# A minibinder against a YqcC family protein from Luteimonas gilva

The binder covered a mostly helical surface of this YqcC family protein. At one end, exposed helices offered nonpolar patches among charged side chains. At the other lay a pocket rich in aromatic residues, with a polar loop in between.

Target sequence: MVLPRCADNQGRAMSGLHERALASADAIETELRRIGAWRDEPLPEGAYGFRKAFAADTMAFEEWLQFVLLPRVREIVATGGAFPPRSQVGTYAIRNLDGREDCERLIGLLCEFDYLFASA

Starting binder, 81 residues: MDEEALRIFERASKYYDLYKAIEYIYFFLKEEGDKDPREELRKIVREYAKKHGDLEEAEEIFEEVLEEVGNEDYDFLYSWQ

A model of the two together, with the target as the first chain:
């Protein structure tokens, strides 16, 4: 008895949005590494005790990107989960990084990241 | 008119289309204010449009944003954490 191969893509839920979100996450990591903002060391455990948006009370925005945002995006992609319906990461980046010339590309990438979800 | 919000809106317009920039400033004003940001946002959008010659389009997009966000009560600042 030969059963048709039925792709249950829950573990490989590479819809157009999941594929684009993963590509965006990879581009953001590459840019963080290029500008020297990617840490090789873990954060202190206390840094994860944040109470403010973007963990503004316990870590730098670049650290939030590396240790909170990107792992969350990749988890959603890996599980085939639903993304938040809207995203404000690029707008926060504008507020926090505007005026730093080395961050203009990063800001642009984060704005493109947010734009993925506005069109959904 | 909130001059800080206008300055931030102008910076956001470098990176976003007008729809997303208006949406961003709506939530920025909502986070900072204890009153409805709609009237303040309308002033900001009109002032921006006067400088850039897009008043009619800007007002249409502004109304679209208000219809969309008025039906949602999200705190997107926390959505990723």
């Amino acid at each position: 008895m030969v059963l048709p191969r039925c792709a249950d893509n829950q573990g490989r839920a590479m819809s157009g949005l999941h594929e684009r979100a993963l590509a965006s996450a990879d581009a953001i990591e590459t840019e963080l590494r290029r500008i020297g903002a990617w840490r090789d060391e873990p954060l202190p455990e206390g840094a994860y005790g944040f109470r403010k948006a973007f963990a503004a009370d316990t870590m730098a925005f670049e650290e939030w990107l590396q240790f909170v945002l990107l792992p969350r995006v990749r988890e959603i992609v890996a599980t085939g989960g639903a993304f938040p319906p809207r995203s404000q990461v690029g707008t926060y980046a504008i507020r926090n990084l505007d005026g730093r010339e080395d961050c203009e590309r990063l800001i642009g990438l984060l704005c493109e990241f947010d734009y993925l979800f506005a069109s959904a | 008119m909130d001059e800080e919000a206008l300055r931030i809106f102008e910076r956001a317009s470098k990176y976003y289309d007008l729809y997303k920039a208006i949406e961003y400033i709506y939530f920025f004003l909502k986070e900072e204010g204890d009153k409805d940001p709609r009237e303040e946002l309308r002033k900001i959008v009109r002032e921006y449009a006067k400088k850039h010659g897009d008043l009619e389009e800007a007002e249409e997009i502004f109304e679209e944003v208000l219809e969309e966000v008025g039906n949602e009560d999200y705190d997107f600042l926390y959505s990723w954490q």

All structures and outcomes here came from computation, and no affinity was measured.

In the starting model, binder helix 1 lay against target I94 and C111, and helix 2 ran past target R86, T91 and R95. The binder's tail placed W80 in the pocket, with Q81 hydrogen-bonded beside it. Each design was built on the best one so far, called the current lead, and compared with it.

## The helices and the outer face

A12L/Y24H greatly improved predicted binding over the start. Binder A12 had only grazed target I94, whereas leucine reached far enough to rest against it, plausibly burying more nonpolar surface. On helix 2, Y24 had leaned on target T91 and hydrogen-bonded to its backbone. The smaller histidine hydrogen-bonded to both T91 and Q88 and settled against Q88. The swaps arrived together, so neither could take sole credit, and both entered the current lead.

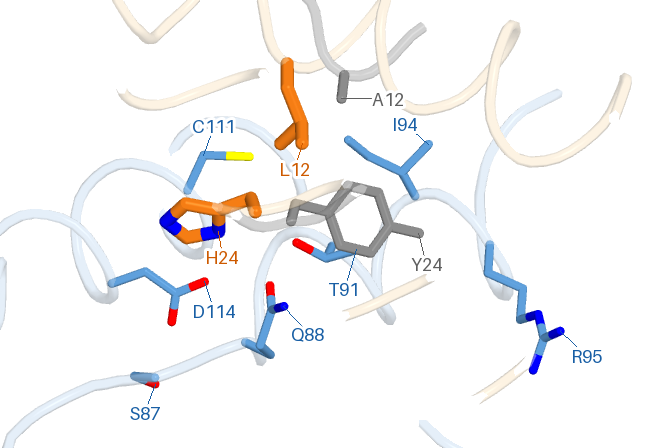
A12L/Y24H near target Q88, T91 and I94, with old side chains in gray, new ones in orange and target residues in blue. These views use one predicted model apiece and draw its polar contacts as dashes; a bond that most other predictions lack is treated as absent in the text.

E60R left predicted binding unchanged. Neither glutamate nor arginine at this position on binder helix 4 made a lasting contact with the target, which probably explained why a full charge reversal mattered so little. The lead kept E60.

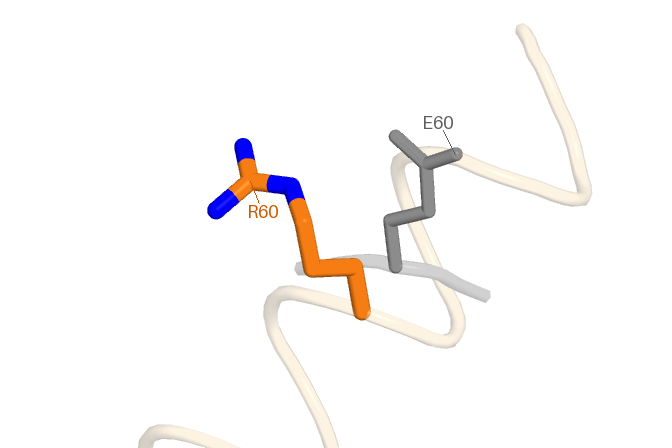
E60R, with no target residue near enough to be drawn.

## Helix 2, the tail and the start of helix 1

K20R/L77Q ranked about level with the current lead and was not kept. On helix 2, arginine preserved the lysine's contact with target Y115, added a hydrogen bond to its backbone and reached A118. In the tail, L77 had lain against target A53, F54 and Y92. Glutamine, of similar size, still met A53 and F54 and hydrogen-bonded to Y92. The extra hydrogen bonds brought no net gain, perhaps because such exposed groups can bond equally well with water.

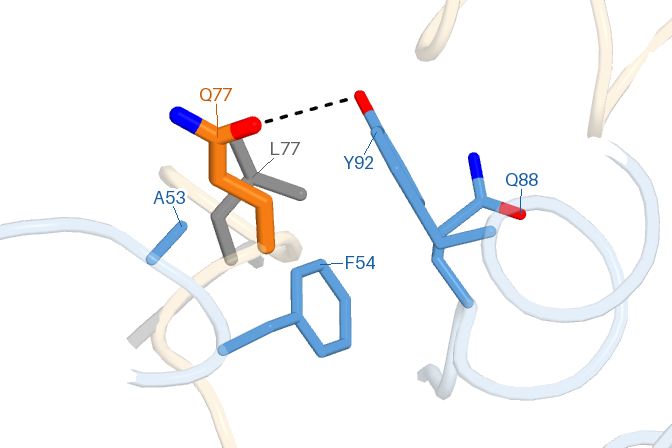
L77Q beside target A53, F54, Q88 and Y92.

R7Y/F28W scored below the current lead and was dropped. Binder R7, on helix 1, had formed a salt bridge with target D98, and tyrosine replaced it with an uncharged hydrogen bond and side-chain packing. Tryptophan at 28 met the same target residues as phenylalanine: T91, Y92 and R95. The lost charge pair or the bulkier ring could have been responsible.

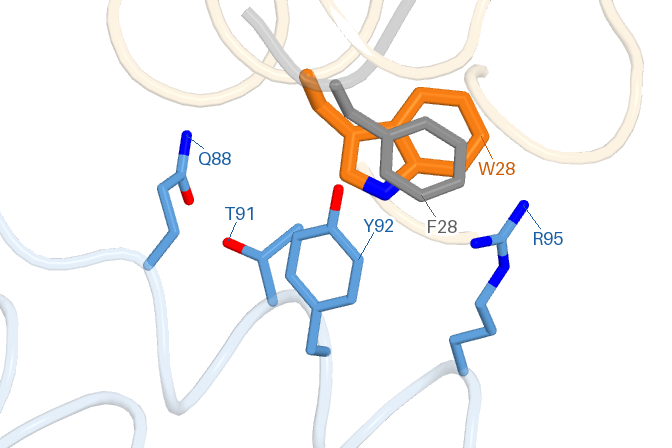
F28W with target Q88, T91, Y92 and R95.

With E3K, predicted binding was essentially the same. This residue near the start of binder helix 1 had no persistent target partner with either charge, and E3 stayed.

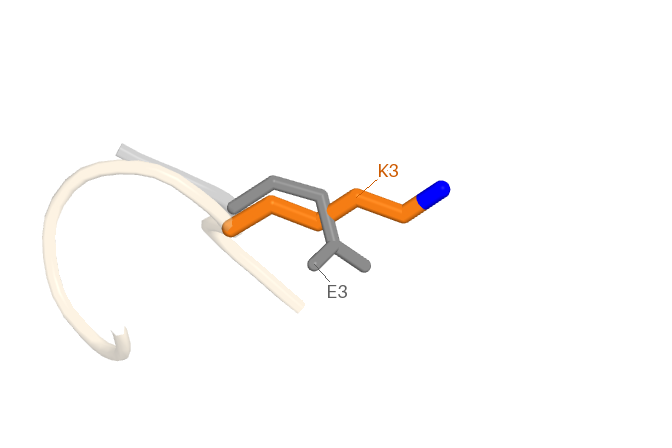
E3K, with no target residue within drawing range.

L12V/E23D/L77V was a far poorer predicted binder than the current lead. All three swaps shortened a side chain. Binder V12 only brushed target T91, I94 and C111, giving up leucine's firm contact with I94. Aspartate at 23 retained the salt bridge to target R86, and valine at 77 still met target A53, F54 and Y92. Position 12 showed the clearest direct loss and was the likeliest cause, though this design did not isolate it. None of the swaps was kept.

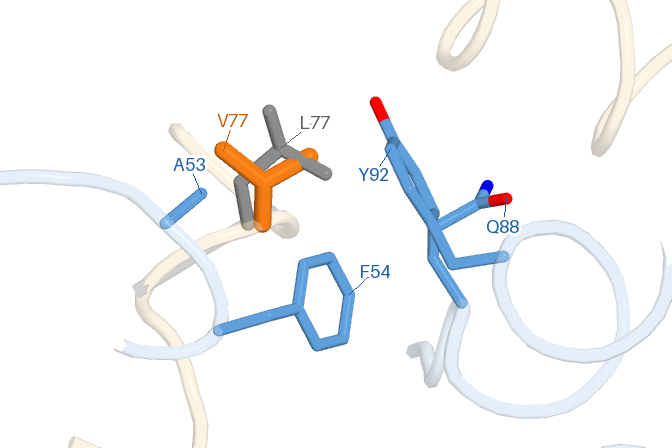
L77V alongside target A53, F54, Q88 and Y92.

K20T/E31A/S79D ranked better and became the current lead. On binder helix 2, threonine at 20 touched target Y115 as lysine had, and position 31 remained at the fringe of target Y92. In the tail, aspartate at 79 lay against target P84 just as serine had. These contacts did not explain the gain or single out a swap.

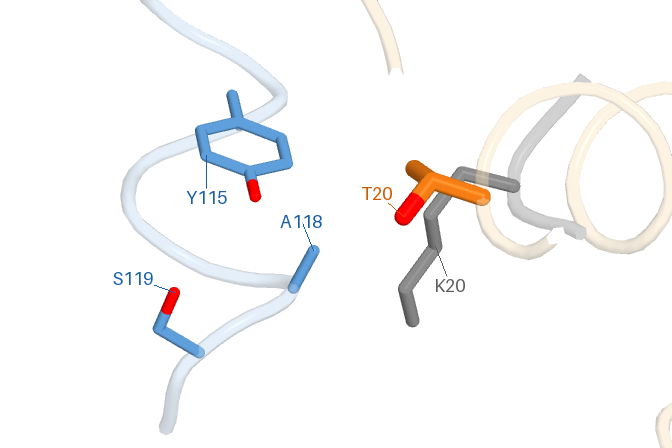
K20T near target Y115, A118 and S119.

F76P improved predicted binding again and was carried forward. Proline in the binder's tail met target Q88 and Y92, as the phenylalanine had. Elsewhere, hydrogen bonds from binder H24 to target Q88 and from binder E32 to target Y92 were lost, so added contact was an unlikely explanation. Proline restricts backbone rotation, and it may have held the tail in a shape suited to placing W80 and Q81.

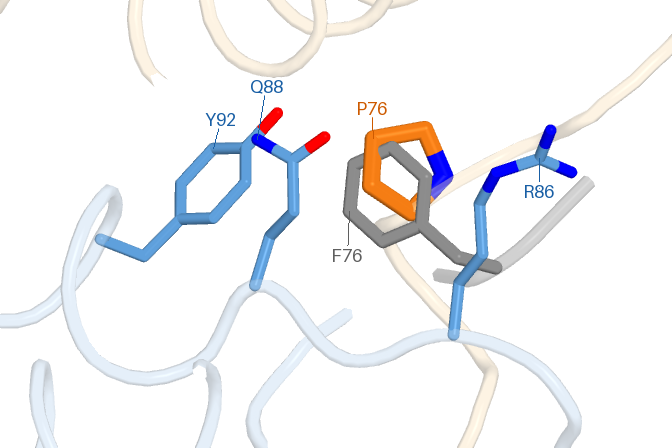
F76P with target R86, Q88 and Y92.

## Charged contacts and their neighbors

R11I scored about the same as the current lead. The arginine on binder helix 1 had rested on target I94 and formed salt bridges with D98 and E104. Isoleucine touched I94 and D98 but could not pair with a charge. Those salt bridges apparently added little, or nonpolar contact made up for them. R11 remained.

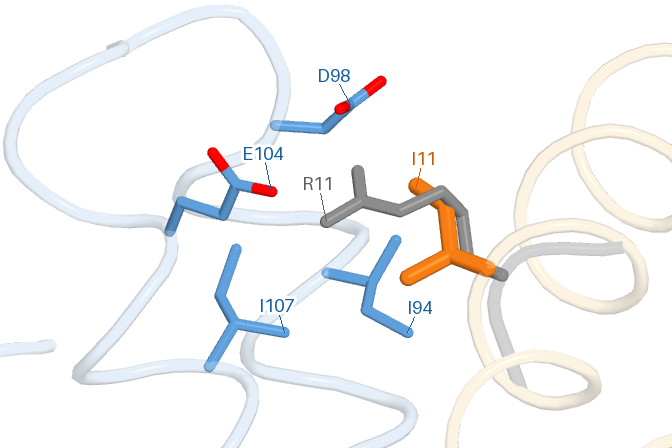
R11I among target I94, D98, E104 and I107.

E23I/F27E/L77Y sharply reduced predicted binding and was set aside. Isoleucine at binder position 23 gave up the salt bridge to target R86, while glutamate replaced the neighboring F27 ring and formed its own. Tyrosine at 77 kept target A53 but traded Y92 for F54 and Q88. Binder F28 and P76 also lost Y92, suggesting that the larger ring at 77, or the changes around R86, had shifted this part of the interface.

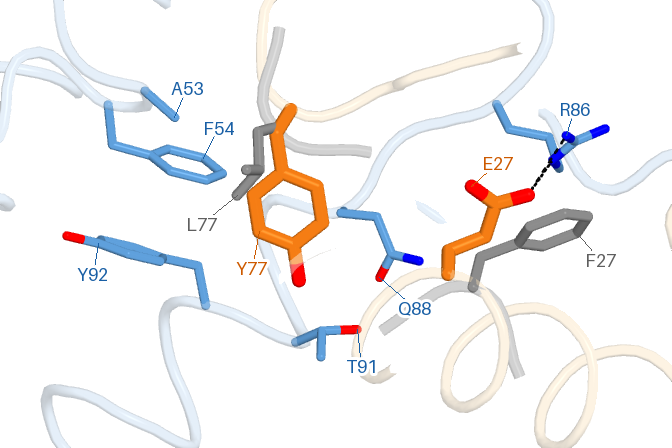
L77Y and F27E near target A53, F54, R86, Q88 and Y92.

Y16F/E72D made no appreciable difference to predicted binding. In the loop after binder helix 1, phenylalanine lost the tyrosine's hydrogen bond to the backbone of target C111 but kept the ring against C111 and Y115. Aspartate at binder position 72 preserved the salt bridge to target R86. The hydroxyl and the longer acid both seemed dispensable, although the lead retained them.

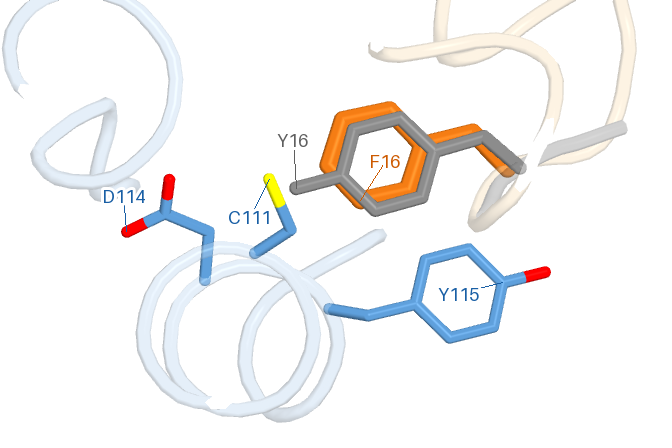
Y16F beside target C111, D114 and Y115.

F27L also ranked alongside the current lead and was not adopted. Leucine on binder helix 2 lay against target R86 as phenylalanine had. Arginine has a nonpolar stretch below its charged tip, and an aliphatic side chain appeared to serve there as well as an aromatic one.

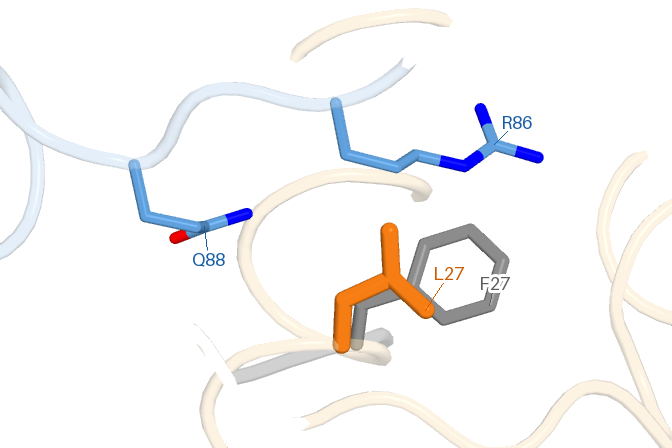
F27L next to target R86 and Q88.

## Side chains facing target Y92, C111, R86 and I94

I8V/L77F scored far below the current lead and was discarded. On binder helix 1, the shorter valine kept target I94 but lost T91. Phenylalanine at 77 moved from target A53 and Y92 to F54 and Q88. Binder F28 and P76 again lost Y92, and binder H24 lost its backbone hydrogen bond to target Q88. The resemblance to the L77Y design suggested that a ring fitted poorly at 77, though I8V may have contributed.

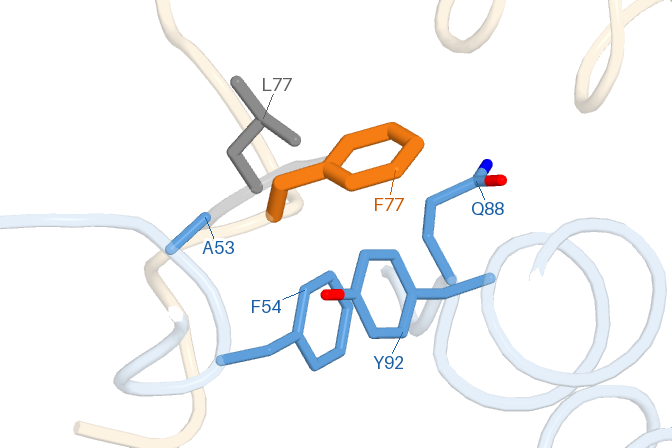
L77F with target A53, F54, Q88 and Y92.

Y15A left the ranking effectively unchanged. The tyrosine on binder helix 1 had covered target G108 and C111, and alanine touched only C111. Despite its size, the ring apparently contributed little. The lead kept Y15.

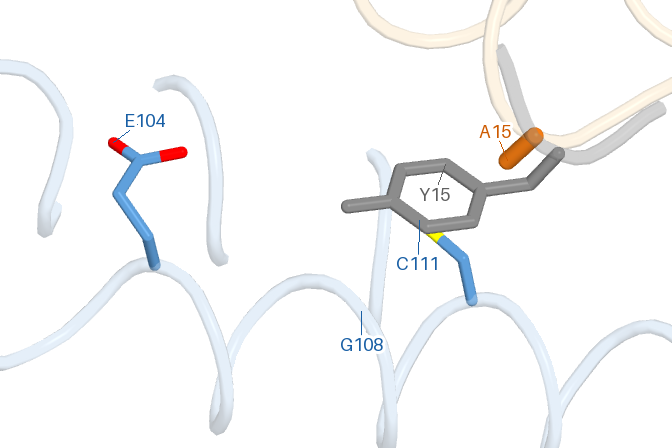
Y15A near target E104, G108 and C111.

T20I/F27E was a poorer predicted binder and was not kept. Isoleucine at binder position 20 met target A118 in place of Y115. Glutamate at 27 exchanged the ring's packing for a salt bridge with target R86, while binder E23 lost its own bridge to that arginine. The acids may have competed for one partner, at the price of nonpolar contact, but T20I could also have mattered.

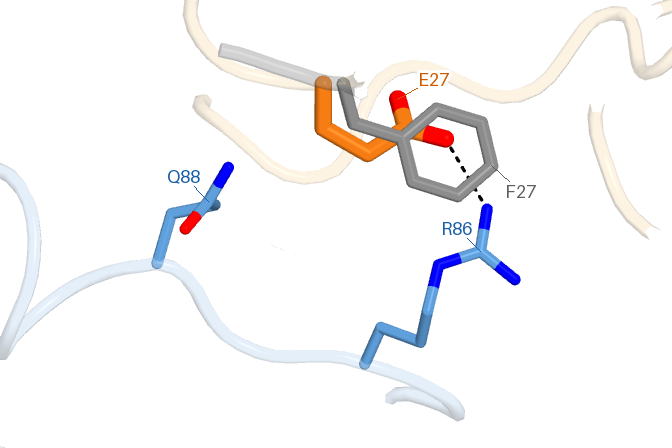
F27E beside target R86 and Q88.

L12I alone reduced predicted binding, so leucine stayed. Isoleucine on binder helix 1 only skimmed target I94 and C111, where leucine had sat firmly against I94. The two are isomers, which pointed to shape as the cause. Leucine branches farther from the backbone and seemed to put its bulk where I94 could meet it, a reach that alanine and valine had also lacked.

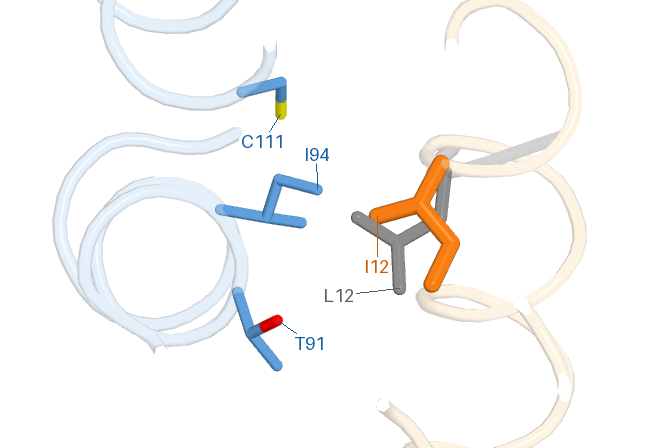
L12I with target T91, I94 and C111.

L12A/F27R/Y74R ranked far worse than the current lead and was dropped. Alanine at binder position 12 again made only glancing contact with target I94. Arginine at 27 hydrogen-bonded to target Q88 but brought a positive charge close to R86. In the binder's tail, arginine at 74 lost the tyrosine's contact with R86 and merely brushed target P85. Lost packing and charge repulsion were both plausible causes.

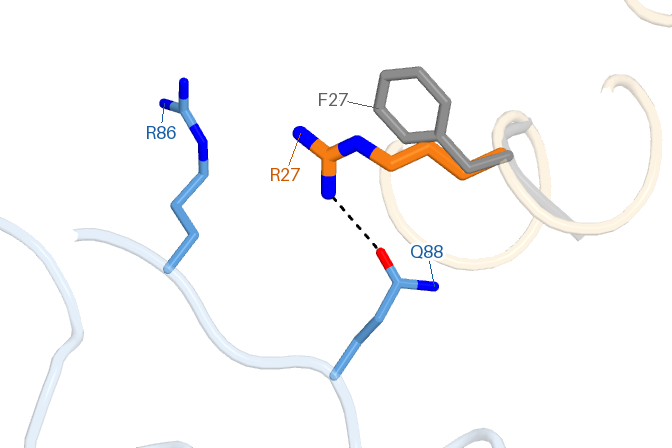
F27R near target R86 and Q88, with the old binder superimposed on the new pose.

## What the predictions favored at this surface

The best design carried A12L/K20T/Y24H/E31A/F76P/S79D. It ranked far better than the start, and its interface was predicted with confidence.

Final binder: MDEEALRIFERLSKYYDLYTAIEHIYFFLKAEGDKDPREELRKIVREYAKKHGDLEEAEEIFEEVLEEVGNEDYDPLYDWQ

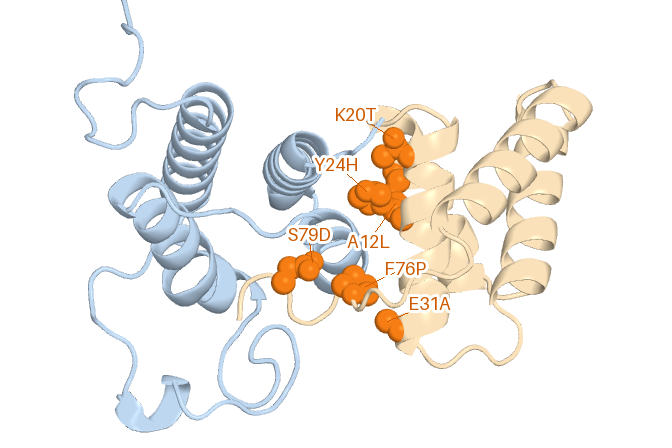
The final complex, with the target in pale blue, the binder in pale orange and side chains that differ from the start as orange spheres.

In the models, binder W80 filled the pocket lined by target W64, L69, V73, F83, F113 and F117. Binder Q81 hydrogen-bonded to target W64 and the backbone of K52 and F54. Neither was varied, so the case for a large aromatic and a polar neighbor rested on contacts alone.

Single swaps favored leucine at binder position 12, against target I94, and proline at 76, against target Q88 and Y92. Histidine at 24 suited the polar surface near target Q88, though it was introduced only alongside L12. Around target R86, the predictions favored acids at binder positions 23 and 72, with phenylalanine or leucine at 27. Near target Y92, they favored keeping phenylalanine at 28 and a medium-sized side chain at 77, either leucine or glutamine. Binder positions 3, 11, 15 and 60 tolerated the swaps tried.

The predictions argued against short or beta-branched residues at binder position 12. They also disfavored either charge at 27 and aromatic rings at 77, although those were tested only in combination. Overall, they favored close nonpolar fit and a restrained tail over extra polar contacts.